The binder covers a mixed surface on an IrrE N-terminal-like domain-containing protein from Streptosporangium: an exposed strand edge, a hydrophobic patch between helices, and an arginine-bearing loop. All structures and binding effects here come from computation, and none has been measured.

Target sequence: MRLPVQDGGWDRSPGVYDPVARRIGVGTVPSPSVSVCGHELGHACDHMDGFPSRAQLWAGLHRQCADHLASPYREDAGELFAECFACVLTRRVTRLIRLLGDEARAEGVYHWLSGRYGIG

Starting binder, a 91-residue minibinder: MPEVEEISAGAIFVANVHNLEDDDEDVVYVITITLDKNGNVVKAKGTRMSPEEAEELLRGYRVEFPATPATLKAIMKGFSKEVDEIEKAAQ

The predicted pose of the binder on its target:
């Protein structure tokens, strides 16, 4: 497969969601994410759905996980949302449990994202 | 005849959930999604491969695509389907 190279101003990032342009970029720069594409899709869905990552439910989830979370998830609930989205989209339940630090919490998140976005 | 502009959107991920501590092979899923100029998915293909194979295949890979409601839904559906097919075949 021969892949096109496109310059969207994100050449040092594994991927990007540009909310102004409403575009997603995916590349091969190393990333800790289970799926760069899935992560950026999560950001796009978050934005288009009015930022549920900032609403009371997800803000509460983010606080409950805080002591367990690593950067950038500890500092940015939107990053947590996007990576949870990626885990659910790719069926990586154990990765989701590890990310959130609790099996029951991960089950709830999986169910919520699956139901809301038709993923999982 | 409608003009079709193919844009490949791929996802790379390493499956480390079950066997990391046993030096089990990382699994990389390469999912190629081809879009037309309107953002509709016209083809999706998922392949499970080693990290070394994926690196060679995807060397220099970069893609941008629109994030419209229809495009996101189509990509997520195609992506989820191909992930399921790869997982089913690996059992």
């Amino acid at each position: 497969m021969r892949l096109p190279v496109q310059d969207g101003g994100w050449d040092r990032s594994p991927g990007v969601y540009d909310p102004v342009a409403r575009r997603i970029g995916v590349g091969t720069v190393p990333s800790p994410s289970v799926s760069v594409c899935g992560h950026e899709l999560g950001h796009a869905c978050d934005h288009m759905d009015g930022f549920p990552s900032r609403a009371q439910l997800w803000a509460g989830l983010h606080r409950q996980c805080a002591d367990h979370l690593a950067s950038p998830y500890r500092e940015d609930a939107g990053e947590l949302f996007a990576e949870c989205f990626a885990c659910v989209l790719t069926r990586r339940v154990t990765r989701l449990i590890r990310l959130l630090g609790d099996e029951a919490r991960a089950e709830g998140v999986y169910h919520w994202l699956s139901g809301r976005y038709g993923i999982g | 005849m409608p003009e079709v502009e193919e844009i490949s959107a791929g996802a790379i991920f390493v499956a480390n959930v079950h066997n990391l501590e046993d030096d089990d092979e990382d699994v990389v899923y390469v999912i190629t999604i081809t879009l037309d100029k309107n953002g509709n998915v016209v083809k999706a293909k998922g392949t499970r491969m080693s990290p070394e194979e994926a690196e060679e295949l995807l060397r220099g890979y970069r893609v941008e695509f629109p994030a419209t409601p229809a495009t996101l839904k189509a990509i997520m559906k195609g992506f989820s389907k191909e992930v399921d097919e790869i997982e089913k075949a690996a059992q």

Initially, the binder's fourth strand pairs with the target strand at Ile24 and Val26. Its second helix lies against target Leu41, Met48 and Phe85, and forms salt bridges with target Arg91 and Arg92. Each candidate makes substitutions in the reference, the best binder so far, and is compared with it.

## Candidate 1

Q: What do N19V, R62Y and F79L do to the starting binder?

A: Predicted affinity is higher, and this becomes the reference. In a binder loop, Arg62 rests on target Val5 and Trp10, whereas the broad Tyr62 ring covers Trp10 and Gly25 to Gly27. On the binder's first strand, Val19 grazes target Arg92. In its second helix, Leu79 keeps target Cys37 and Leu89 but gives up Thr90. The binder shifts, and its Ser80 gains hydrogen bonds to target Arg91. No single substitution can take the credit.

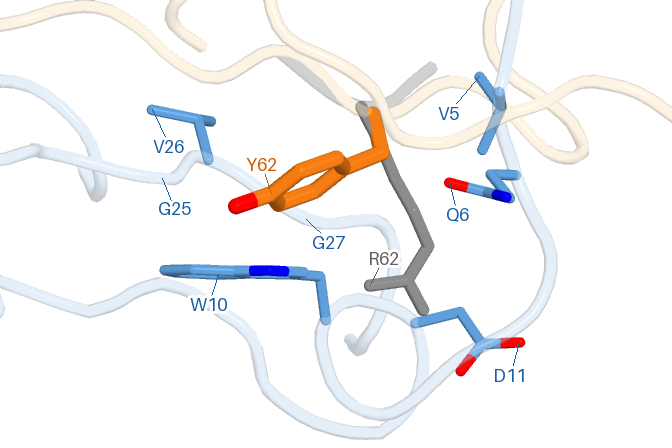
R62Y is shown near target Trp10 and Gly25 to Gly27, with the old side chain gray, the new one orange and target residues blue. These views use one predicted model apiece and draw its polar contacts as dashes; some don't hold up in repeat predictions, and the text doesn't count them.

## Candidate 2

Q: How does the binder respond to E6R and Y29T?

A: It scores far below the reference. Binder position 6 has no lasting target contact either way. On the second strand, Tyr29 hydrogen-bonds to target Arg92, which the shorter threonine presumably cannot reach. Binder Leu20 also leaves target Arg95.

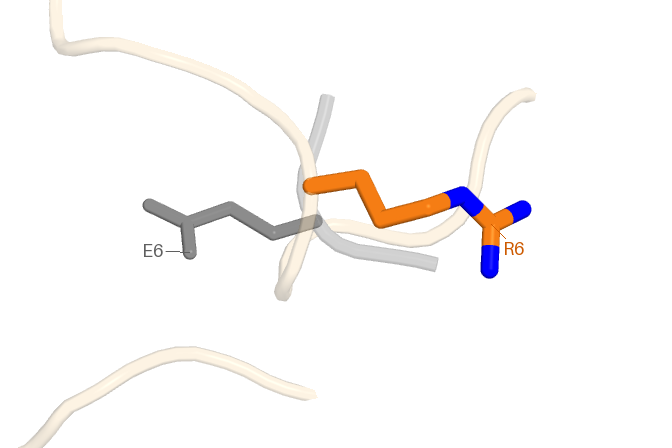
E6R is overlaid on the new pose, with no target residue close enough to draw.

## Candidate 3

Q: What follows from V17D and V63T?

A: The modelled interface improves, and both are carried forward. Binder Val17 lies against target Thr90, whereas Asp17 hydrogen-bonds to target Ser35 and the backbone of Val36 and Cys37. Those residues begin a helix, where free backbone NH groups suit a carboxylate. Binder Thr63 keeps valine's backbone pairing with target Val26, so the aspartate is the likelier, though unproven, contributor.

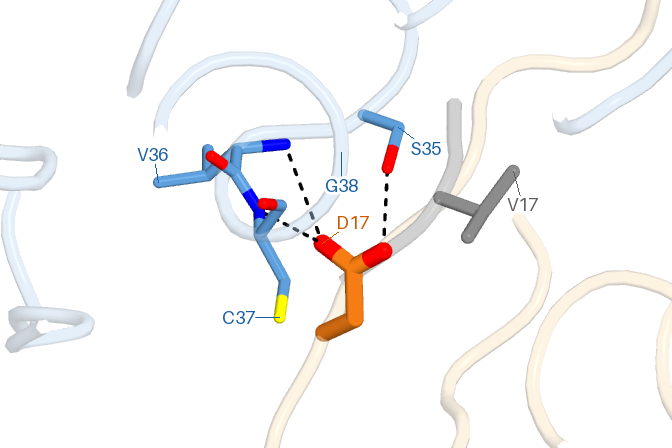
V17D is overlaid on the new pose beside target Ser35, Val36, Cys37 and Gly38.

## Candidate 4

Q: Where do V19T, L20R and D22L lead?

A: Computed binding goes down sharply. In the reference binder, Val19 touches target Thr90, Leu20 pairs with the backbone of target Val34, and loop residue Asp22 hydrogen-bonds to target Thr94 and Arg95. The binder moves: its Thr19 only brushes target Ser31 and Pro32, while its Arg20 and Leu22 find no steady partner. Leucine cannot replace aspartate's side-chain hydrogen bonds, which may contribute.

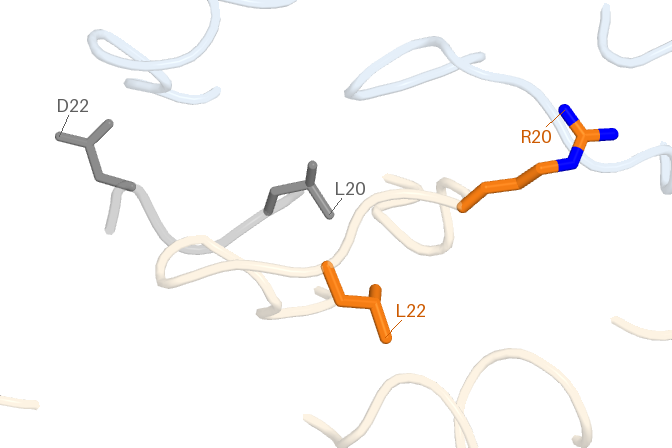
L20R and D22L are overlaid on the new pose, with no target residue within drawing range.

## Candidate 5

Q: What is the effect of E64Q and D84S?

A: The pair is predicted to be tolerated, scoring about level with the reference, which stays. Binder Glu64 and Asp84 form salt bridges with target Arg23 and Arg91, respectively. Glutamine and serine hydrogen-bond to the same arginines, suggesting that neutral polar partners suffice.

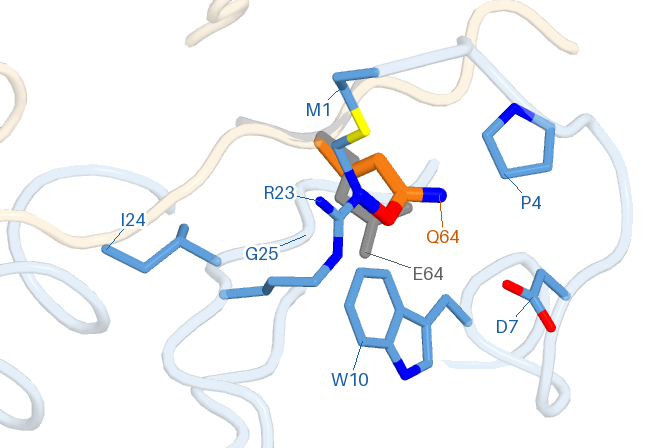
E64Q is shown with target Trp10, Arg23, Ile24 and Gly25.

## Candidate 6

Q: How do L20Y and L79V fare?

A: The modelled interface deteriorates badly. Binder Leu20 nestles against target Ser33, Val34 and Arg95, but Tyr20 holds none of them, perhaps because its ring fits poorly. The binder shifts, and its Asp22 loses hydrogen bonds to target Thr94 and Arg95. Binder Val79 meets target Leu89 instead of Cys37.

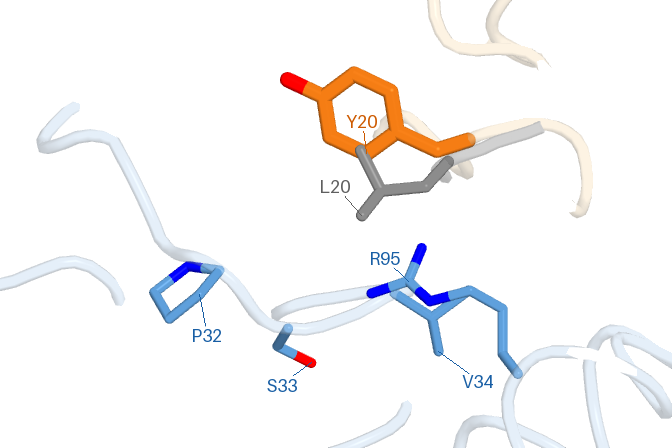
L20Y is shown with target Pro32, Ser33, Val34 and Arg95.

## Candidate 7

Q: What happens with D22Y, Y29P and S80D?

A: Predicted affinity is much lower. Binder Asp80 gains a salt bridge with target Arg91, but Tyr22 loses aspartate's whole network around target Thr94. Binder Pro29 gives up only a faint contact with target Arg92, though proline may disturb its strand. The pose changes, and binder Asp17 lets go of target Ser35.

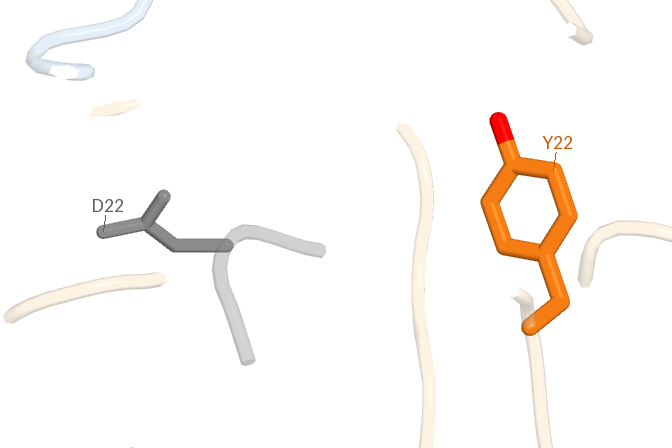
D22Y is overlaid on the new pose, with no target residue near enough to show.

## Candidate 8

Q: What comes of L58D, Y62N and V83T?

A: This candidate scores far below the reference and yields no reliable bound arrangement. In the reference, binder Leu58 grazes target Thr28, Tyr62 covers target Trp10, and Val83 rests on target Thr90. All three substitutions reduce hydrophobic surface, a possible cause, but the new contacts cannot be read.

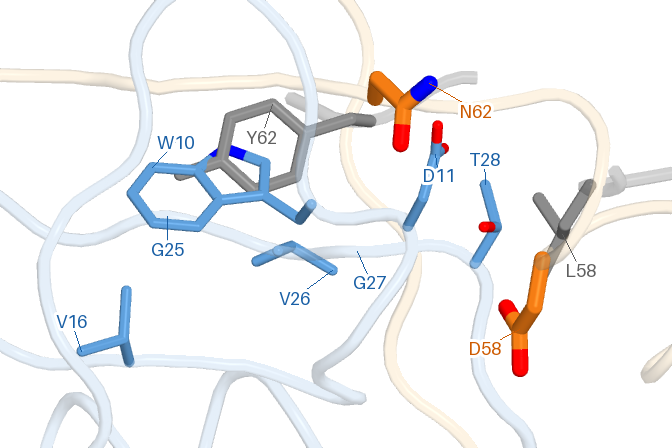
Y62N and L58D are shown with target Trp10, Asp11 and Gly25 to Thr28.

## Candidate 9

Q: How do D17F and V19D affect the complex?

A: They are predicted to be severely damaging. Binder Phe17 cannot accept hydrogen bonds from the start of the target helix, and Asp19 loses valine's contact with target Thr90. The pose shifts, and binder Leu20 unpairs from target Val34. An aspartate two positions along apparently cannot do the same job.

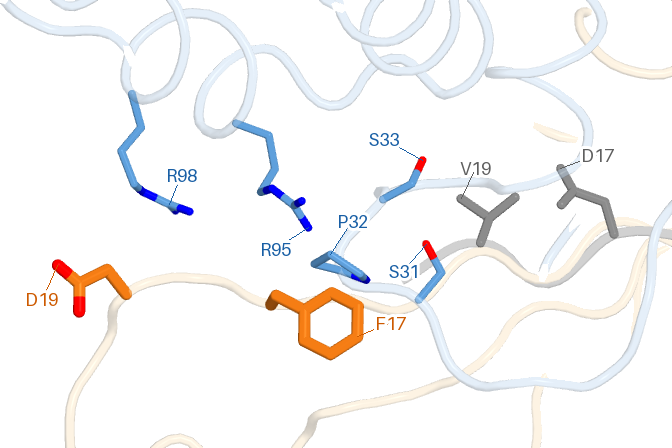
D17F and V19D are overlaid on the new pose near target Ser31 to Ser33, Arg95 and Arg98.

## Candidate 10

Q: What do N16A and E55Y change?

A: Computed binding is essentially unchanged, and the reference is kept. Binder Ala16, like asparagine, only skims target Val26 and Cys37. In the binder's first helix, Tyr55 lies on target Pro30 just as glutamate does. Both positions seem peripheral.

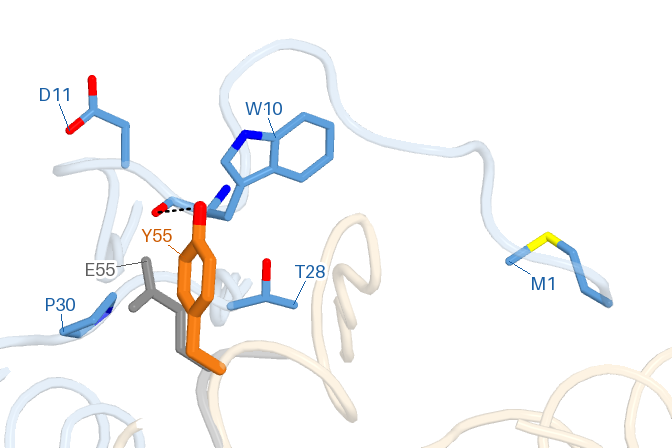
E55Y is shown with target Trp10, Thr28 and Pro30.

## Candidate 11

Q: What results from T63R and S80Y?

A: Predicted affinity is far lower. Binder Arg63 preserves the pairing with target Val26. Binder Tyr80 trades serine's hydrogen bonds to target Arg91 for bonds to the backbone of Leu89 and Gly120, and adds packing, while binder Met76 leaves target Cys45. These contacts do not readily explain so large a drop.

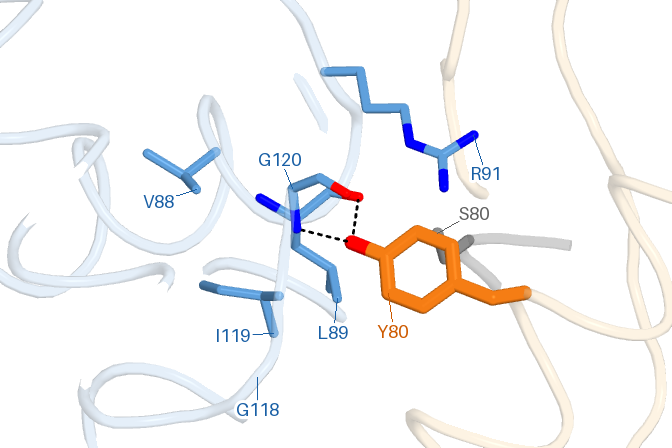
S80Y is shown with target Leu89, Arg91, Ile119 and Gly120.

## Candidate 12

Q: How does the design fare with N16H, V19L and V83E?

A: The modelled interface deteriorates markedly. Binder Glu83 still touches target Thr90, but Leu19 leaves it and His16 has no stable contact. The binder shifts, and its Asp17 loses target Ser35 and Val36. Larger neighbours may be displacing that aspartate.

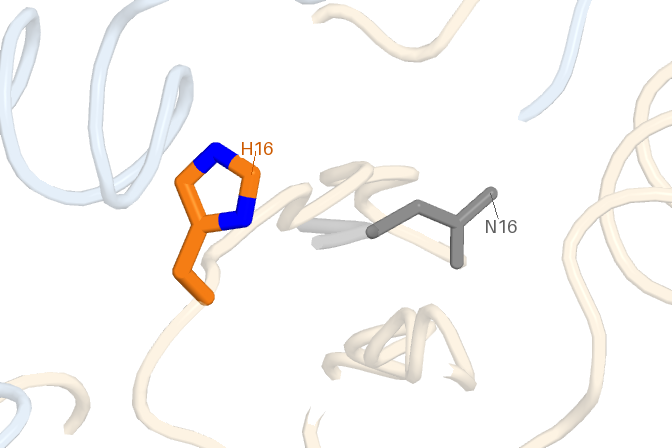
N16H is overlaid on the new pose, with no target residue close enough to appear.

## Candidate 13

Q: What about D17Y, E55N and L72F?

A: Computed binding goes down steeply, and no trustworthy pose emerges. The substitutions remove binder Asp17's carboxylate, shorten the side chain beside target Pro30, and enlarge binder Leu72, which sits against target Ala44 and Met48. Lost hydrogen bonds or crowding could be responsible.

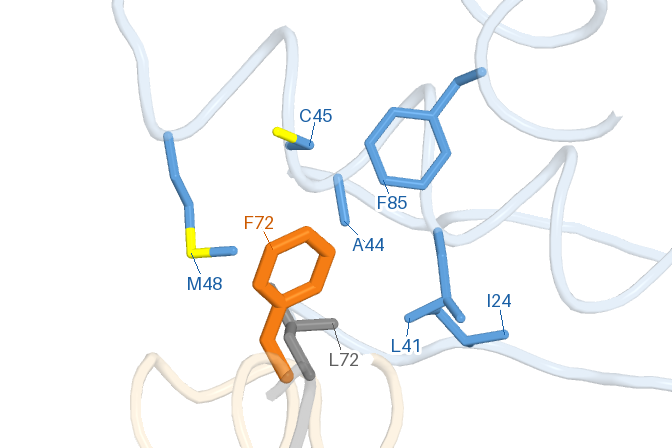
L72F is shown with target Leu41, Ala44, Cys45, Met48 and Phe85.

## Candidate 14

Q: What do D17V and L20D bring?

A: This candidate scores below the reference. Binder Val17 touches target Arg92 instead of bonding to the start of the helix, and Asp20 keeps none of leucine's contacts around target Val34. The binder moves, probably because both footholds are lost.

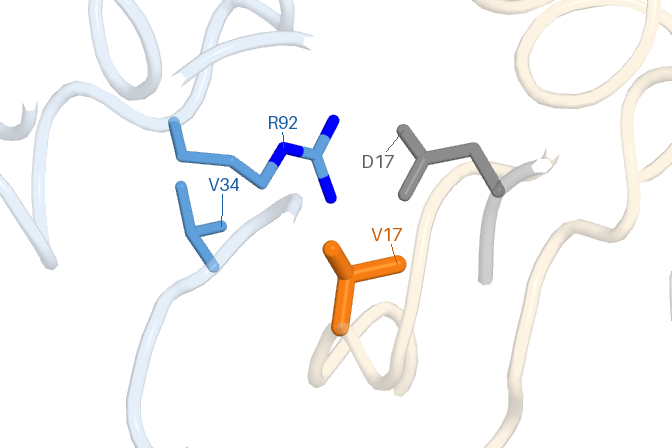
D17V is overlaid on the new pose near target Val34 and Arg92.

## Candidate 15

Q: How do L58A and E64H play out?

A: The pair is predicted to be highly damaging. Binder Ala58 still grazes target Thr28. Binder His64 touches target Trp10 and replaces the Arg23 salt bridge with a backbone hydrogen bond. The pose shifts, and binder Asp17 loses target Cys37. Since candidate 5 tolerates glutamine at 64, lost charge alone is an unlikely explanation.

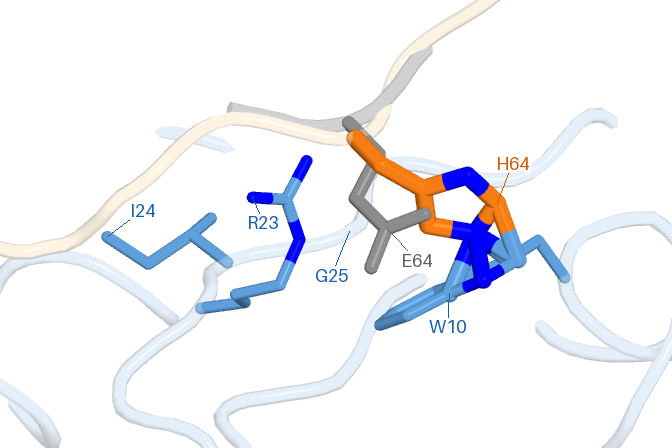
E64H is shown with target Trp10, Arg23, Ile24 and Gly25.

## Candidate 16

Q: What is the outcome of N16V, E21D and Y62R?

A: The combination is predicted to be advantageous and becomes the reference. Binder Arg62 gives up tyrosine's cover of target Gly25 to Gly27, but keeps Trp10 and forms a salt bridge with Asp11. Binder Val16 still skims target Val26 and Cys37, and Asp21 retains the backbone bond to target Arg95. The salt bridge is a plausible cause, though it is not tested alone.

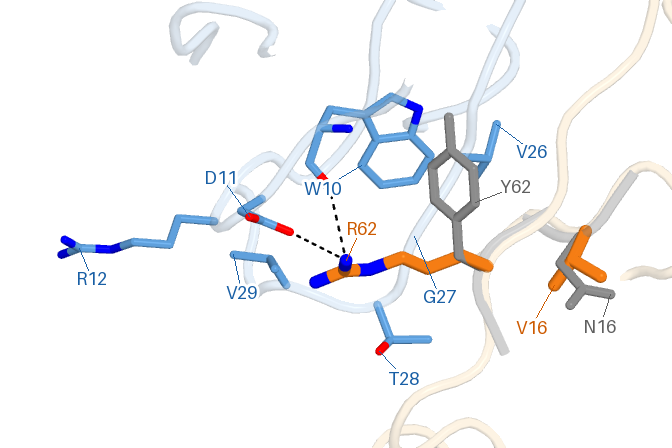
Y62R and N16V are shown with target Trp10, Asp11 and Val26 to Thr28.

## What the predictions favor

Candidate 16 is the best overall, with a confidently modelled interface that scores far above the start. It carries N16V, V17D, N19V, E21D, V63T and F79L, with position 62 back to arginine.

Final binder: MPEVEEISAGAIFVAVDHVLDDDDEDVVYVITITLDKNGNVVKAKGTRMSPEEAEELLRGYRTEFPATPATLKAIMKGLSKEVDEIEKAAQ

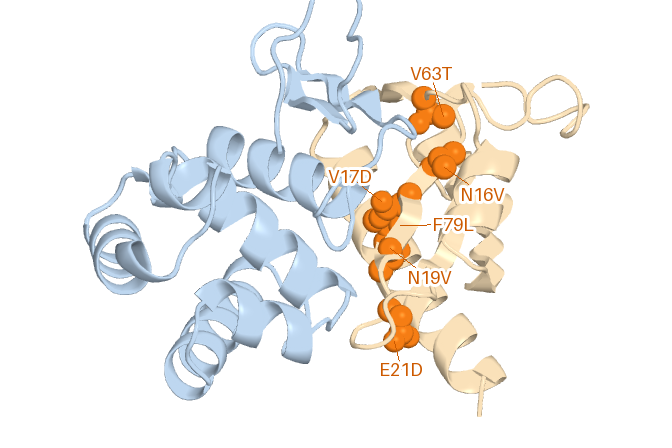
The final complex shows the target in pale blue, the binder in pale orange and side chains that differ from the start as orange spheres.

Most evidence comes from combined substitutions, so individual preferences are inferred. The predictions favor binder Asp17 at the start of the target's Val36 helix, Val19 against target Thr90, Leu20 beside target Val34, and Asp22 bonding around target Thr94. Along the target's strand edge, they favor backbone pairing through binder positions 63, 65 and 67, with arginine or tyrosine at 62 over target Trp10.

The binder's second helix supplies hydrophobic Leu72, Ile75, Met76, Leu79 and Val83, plus Ser80 for target Arg91. Binder positions 64 and 84 face target arginines and accept acids or the neutral glutamine and serine, respectively. The changes to avoid are aromatic rings at binder positions 17, 20, 22 and 80, charges at 19 and 20, and anything that pulls the binder's first strand and following loop off the target.